Interviewer: The target is prophage minor tail protein Z (GPZ) from Methylobacterium.

Target sequence: MLNITAQTAGLREMMQPLAAFGERLPNAQANVLNRMLTKTRSAVVPALVKQTGLTRRIIDKAVRPYRASPQNPRVMLITRGGEVSFRYFGAHEVAGGVAATVRGKADFVEGGFRRSGPRGRRQMVSKLNGQVYVNVDGGRWRGKIMKEKSGVFIPYELVSGQTAATFNRMVETDLLAEVEREMARLLPTGGR

Starting minibinder: MIKIYAGTILIKKKKGVQAVPVLKFSKEDPLLTKEDIKAINKVFGDEDEVEEVEVIGASSIIQ

Predicted structure:
């Protein structure tokens, strides 16, 4: 059984008034969660861009929001992916291999290549899909090739570094603020 | 009593990994259940390939 909770001192005080709203409570819960989903994605995507060096476009596609409803008061920010190819980090052929920039740092694949074909007419090959490859058995006429990857997994990046710190901070601060905001919107106006 | 729960579920699969920040309201003790994990896996249609599930929390556990 998995236990995951928010920091709770102020939260516990607010949850008692929420129970008093009866049939309006499910909509209120969904509203809080959906606003938090939007805020969280808006903070996490830029943090991942900075942390990984990948483009916003790539990160946006990898990070998918799933909203709450009154009947299902749960939001998810689903991030999926395998090891990201070097091609997405500015990979380009240089003498002796392929150079790239991963997590803002220069990186180099010795013996790496992206092009093939006759000497002097090396071209990008559609079969290689722009990936970076190395020869695994000495790089000769009939050697096997392997695709080189960056060591970067977007989901692992989400749970590490400044991206993880950003999520934690939002849970500790913005979540409680959003609960308080929704409570204030639903309470009867009692005075000025 | 209704509580708010938050955390990140890391799901390792043969072909890759998923990280899922989750926020939810619940009346019970603060649990992402096996049913919650199944629902997360069904979003991508590959629930049979789960090799490991790890919970990484940003939240304190309430009593």

Designer: All structures and outcomes here are computed predictions, not experimental measurements.

Interviewer: How do you rate the mutant K3R+F44Y+I61V?

Designer: Neutral, by prediction, so the starting sequence remains the working design. On the binder's helix, Tyr44 keeps phenylalanine's contacts with target Arg64, Ile78 and Arg80 and adds a hydrogen bond to Ile78's backbone. Binder positions 3 and 61 only graze the target either way.

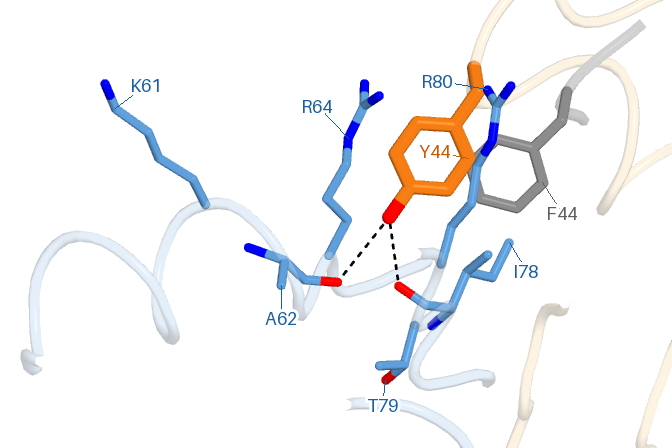
F44Y near target Arg64, Ile78 and Arg80, with the old side chain gray, the new orange and target residues blue. The close-ups each come from a single predicted structure, whose polar contacts are dashed; the discussion ignores those that don't recur across predictions.

Interviewer: Tighter or looser binding after Q18D?

Designer: Tighter, as modelled. Gln18, on the binder's second strand, rests against target Arg80. Aspartate keeps that contact and adds a salt bridge, which probably explains the gain, though the pose also shifts. Q18D joins the working design.

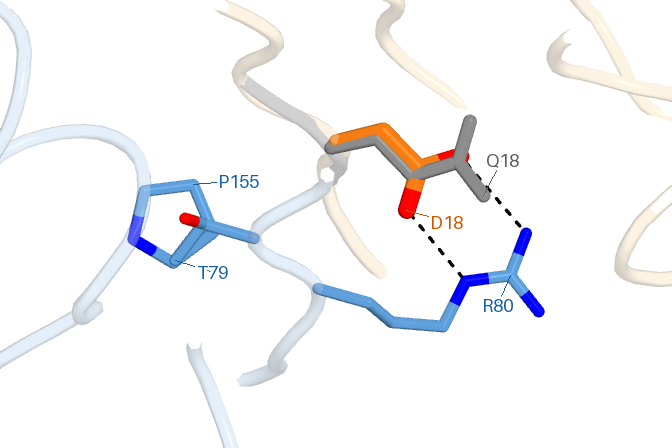
Q18D with target Thr79, Arg80 and Pro155.

Interviewer: Does F25L make this a weaker binder?

Designer: Yes, it is predicted to be much weaker. Binder Phe25, in the loop after the second strand, touches target Leu18, Gln29, Val32, Leu33 and Pro73. Leucine retains the backbone hydrogen bond to Pro73 but packs against only Gln29 and Leu33, apparently too small to replace the ring.

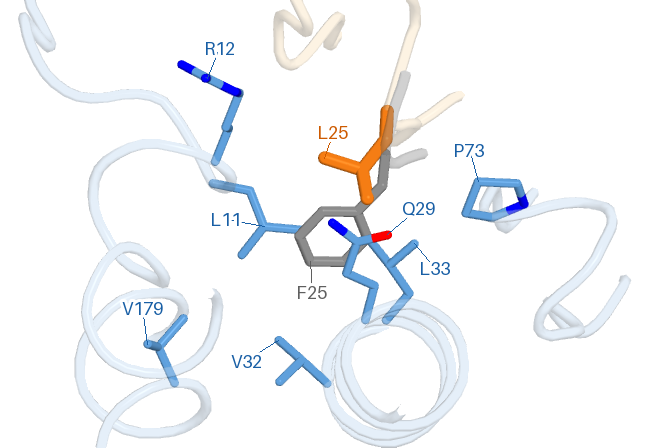
F25L with target Gln29, Val32, Leu33 and Pro73.

Interviewer: True or false: I40K+E54T+S59G changes binding very little.

Designer: False; predicted binding deteriorates sharply, and no reliable bound arrangement emerges. Binder Glu54 and Ser59 scarcely reach the target, whereas Ile40, on the helix, leans on target Met76. A charge at that greasy contact is a plausible cause, but the mutations aren't separated.

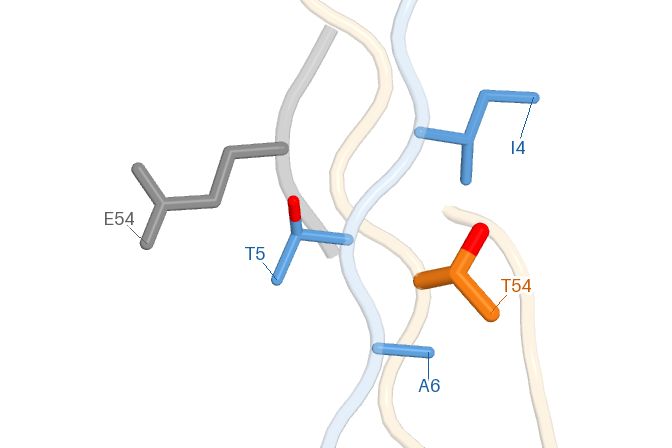
E54T laid onto the earlier pose, beside target Ile4, Thr5 and Ala6.

Interviewer: Your verdict on V50S: tighter, looser or the same?

Designer: Looser, by prediction. Val50, in a binder loop, touches target Leu2, while the smaller, polar serine finds no lasting partner and the pose moves. Losing that hydrophobic contact may be the cost.

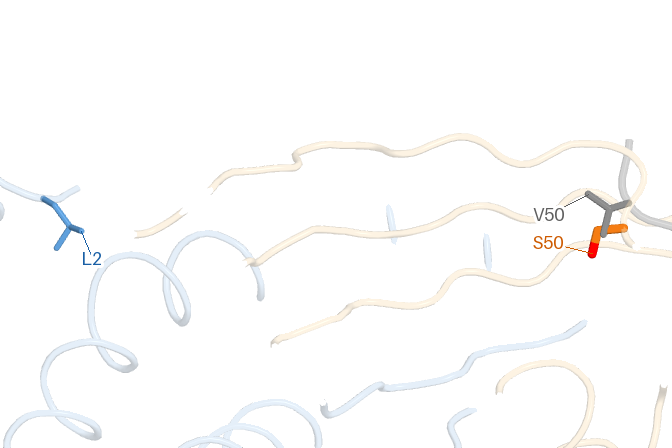
V50S beside target Leu2.

Interviewer: Which direction does binding move with P21L?

Designer: Upward, as computed. Binder Pro21, in the second strand, contacts target Leu77, Leu158 and Phe167. Leucine preserves these and the backbone hydrogen bond to Leu77 while also reaching target Val44, so it seems to fill the hydrophobic pocket better. The working design now carries Q18D+P21L.

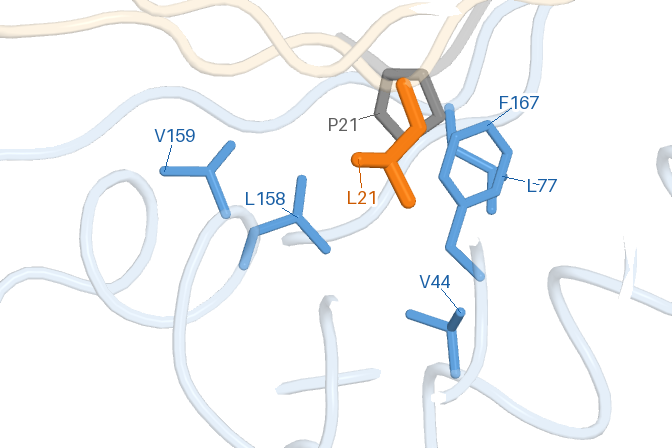
P21L among target Val44, Leu77, Leu158 and Phe167.

Interviewer: How do you rate T8L+K24Y+E47W?

Designer: Most likely neutral, the predictions say, so it isn't kept. On the binder's first strand, Leu8 adds target Ala164 to threonine's contacts with Val159 and Phe167. Binder Tyr24 lies against target Arg74 as lysine does, and loop position 47 stays unengaged.

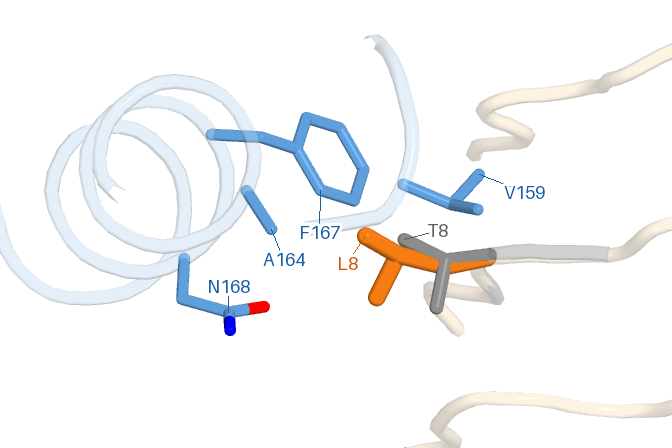
T8L with target Val159, Ala164 and Phe167.

Interviewer: Tighter or looser after L32F?

Designer: Looser, as modelled. The binder's loop residue Leu32 only brushes target Met76, and phenylalanine makes no consistent contact. So small a local change doesn't really explain the loss.

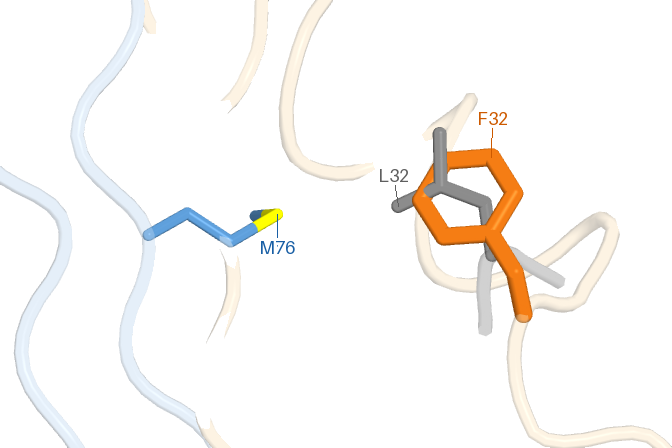
L32F near target Met76.

Interviewer: Does S60L weaken binding?

Designer: No, predicted binding is about unchanged, and the working design stands. On the binder's third strand, Ser60 skims target Ile4 and leucine skims target Leu2, so the added hydrophobic surface seems largely unused.

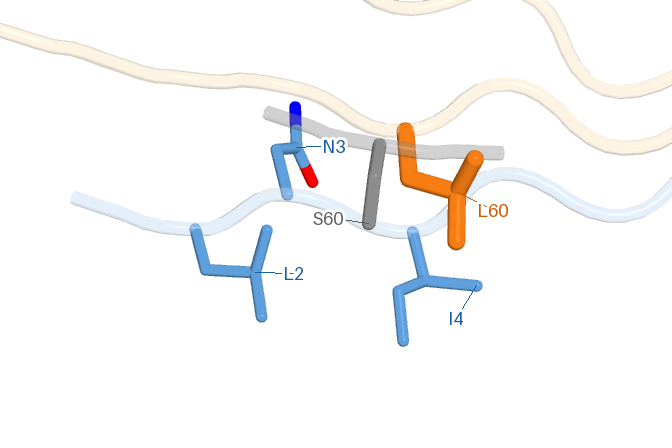
S60L with target Leu2, Asn3 and Ile4.

Interviewer: True or false: F44L changes binding very little.

Designer: False; computed binding deteriorates. Binder Phe44 spans target Arg64, Ile78, Thr79 and Arg80. Leucine gains a backbone hydrogen bond with Arg80 but gives up Arg64 and Thr79, suggesting that a broad ring covers this strand surface better.

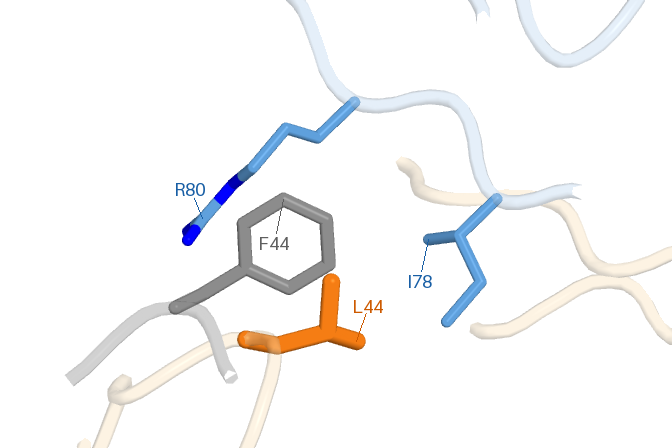
F44L with target Ile78 and Arg80, the old binder laid onto the new pose.

Interviewer: Your verdict on I62W?

Designer: About the same predicted binding, so it isn't adopted. Ile62, on the binder's third strand, hardly meets the target, while tryptophan lies across target Leu11, Arg12, Glu13, Met15 and Gln16. More contact brings no evident benefit here.

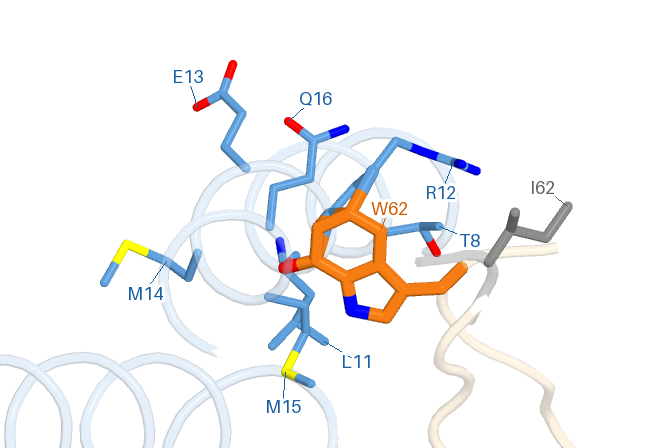
I62W with target Leu11, Arg12, Glu13, Met15 and Gln16.

Interviewer: Which way does binding move with T8S+K13R+L21P?

Designer: Downward, by prediction. Restoring binder Pro21 forfeits target Val44, and Ser8 loses target Phe167. Binder Arg13 comes against target Arg80, still pairing like charges. The decline fits leucine's earlier advantage at 21, though the other mutations may contribute.

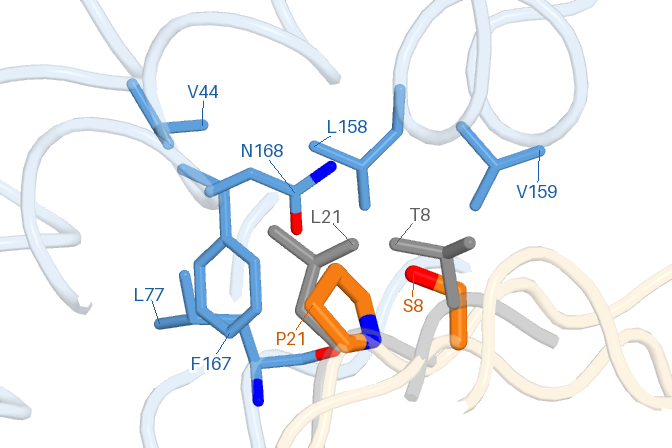
L21P and T8S with target Val44, Leu77, Val159 and Phe167.

Interviewer: How do you rate L10T?

Designer: Very harmful, as modelled. Leu10, on the binder's first strand, covers target Tyr156 and Val159. The shorter, more polar threonine keeps only Tyr156, and binder Ile56 also loses Val159 as the pose shifts. This target helix appears to need a longer hydrophobic partner.

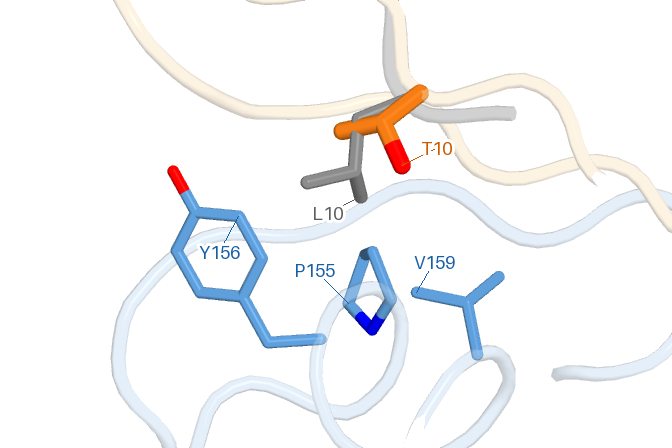
L10T with target Pro155, Tyr156 and Val159.

Interviewer: Tighter or looser after V17G+A19Q+F44Y?

Designer: Far looser, by prediction. Binder Val17 and Ala19 form backbone hydrogen bonds with target Gly81 and Thr79. Those vanish in the mutant, as does their packing against target Tyr156 and Leu158, although binder Tyr44 gains hydrogen bonds. Flexible glycine and bulkier glutamine may disrupt the strand pairing, but neither is tested alone.

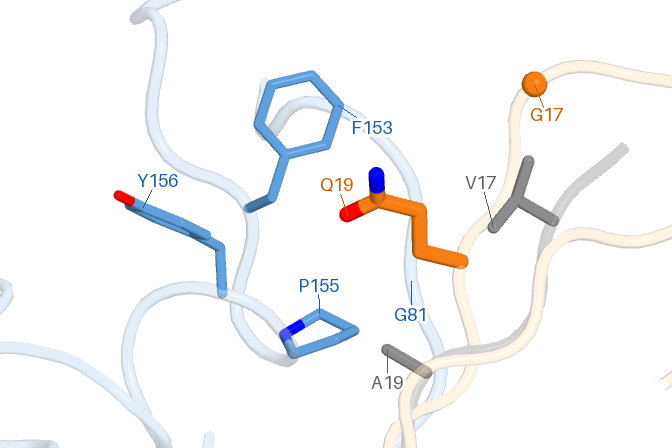
A19Q and V17G with target Gly81, Pro155 and Tyr156, the old binder laid onto the new pose.

Interviewer: Does D18Q+L21G+F25L make a weaker binder?

Designer: Yes, weaker as computed. Binder Gln18 lacks the salt bridge to target Arg80, Gly21 keeps its backbone bond but empties the pocket, and Leu25 loses target Pro73. Each could matter. The contacts don't explain why the drop is milder than for F25L alone in the earlier design.

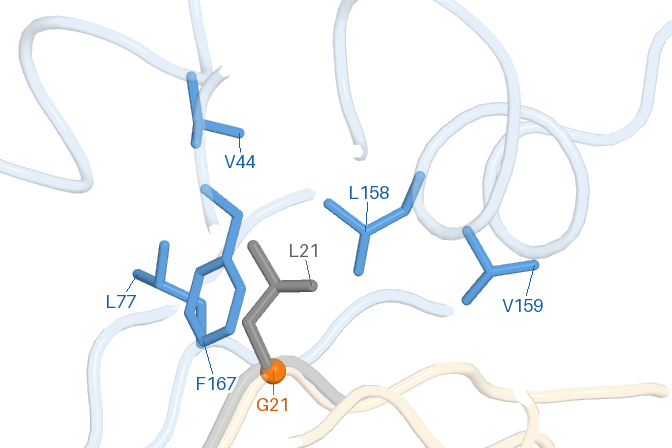
L21G among target Val44, Leu77, Leu158 and Phe167.

Interviewer: True or false: T8R+K13R+V17I changes binding very little.

Designer: False; predicted binding improves, and this becomes the working design. Binder Arg8 keeps threonine's contacts, reaches target Ala164 and hydrogen-bonds to the backbone of target Val159. Binder Ile17 preserves valine's contacts, and Arg13 remains near the like charge of target Arg80. Arg8's long stem and polar tip may suit its site, but no mutation can be credited individually.

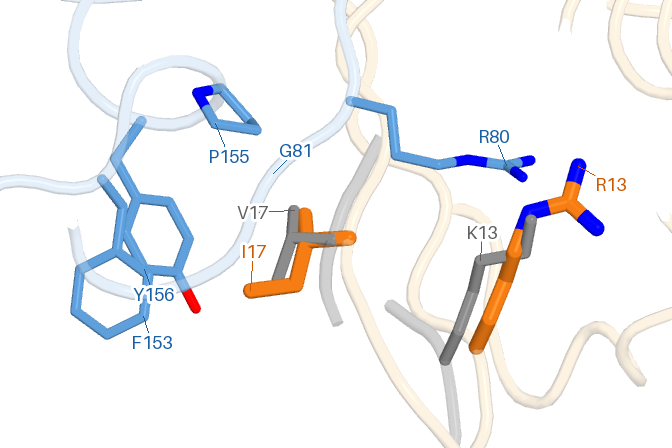
V17I and K13R with target Arg80, Gly81, Pro155 and Tyr156.

Interviewer: Your verdict on G7S+R8P+F44R?

Designer: Looser, as modelled. Binder position 7 only grazes target Phe167 either way. Pro8, a poor strand former, loses target Ala164 and the hydrogen bond to Val159. Binder Arg44 contacts only target Arg80, which loses its salt bridge to binder Asp18. Any of these losses might contribute.

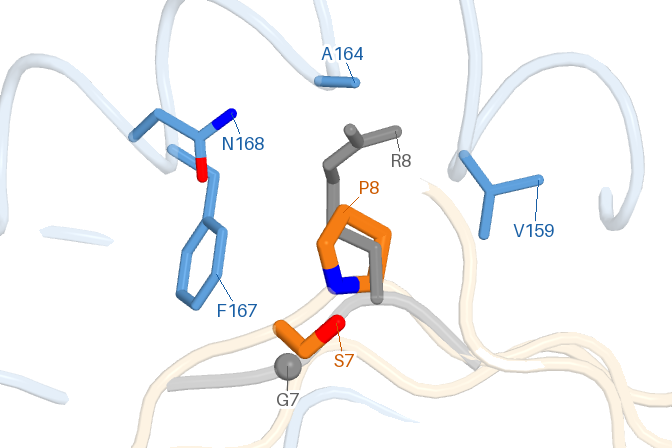
R8P and G7S with target Val159, Ala164 and Phe167.

Interviewer: Which design is best overall?

Designer: The one carrying T8R+K13R+V17I+Q18D+P21L. It is predicted to bind far better than the start, with a confidently modelled interface.

Final sequence: MIKIYAGRILIKRKKGIDAVLVLKFSKEDPLLTKEDIKAINKVFGDEDEVEEVEVIGASSIIQ

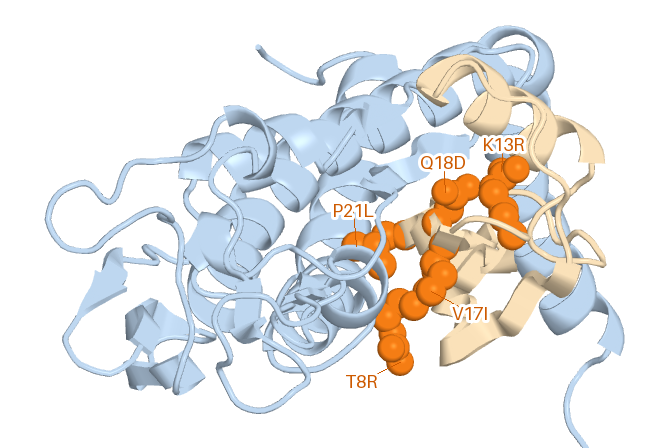
The final complex, with the target pale blue, the binder pale orange and side chains that differ from the start as orange spheres.

Interviewer: What does this target want from a binder?

Designer: The predictions favor a second strand whose backbone pairs with target Val75, Leu77, Thr79 and Gly81 while presenting hydrophobic side chains. On the binder, that means leucine at 21 to reach target Val44 and, less certainly, valine or isoleucine at 17 and a small alanine at 19.

Around that strand, they favor binder Leu10 against target Tyr156 and Val159, Phe25 against target Gln29 and Leu33, and an aromatic ring at binder position 44 over target Ile78. Binder Asp18 supplies a negative partner for target Arg80, while binder Arg8 is favored in combination with Arg13 and Ile17.

They argue against smaller side chains at binder positions 10, 21, 25 and 44, against serine at 50 or phenylalanine at 32, and tentatively against a charge at 40. Extra bulk at the binder's fringe, at 60 or 62, brings no predicted gain.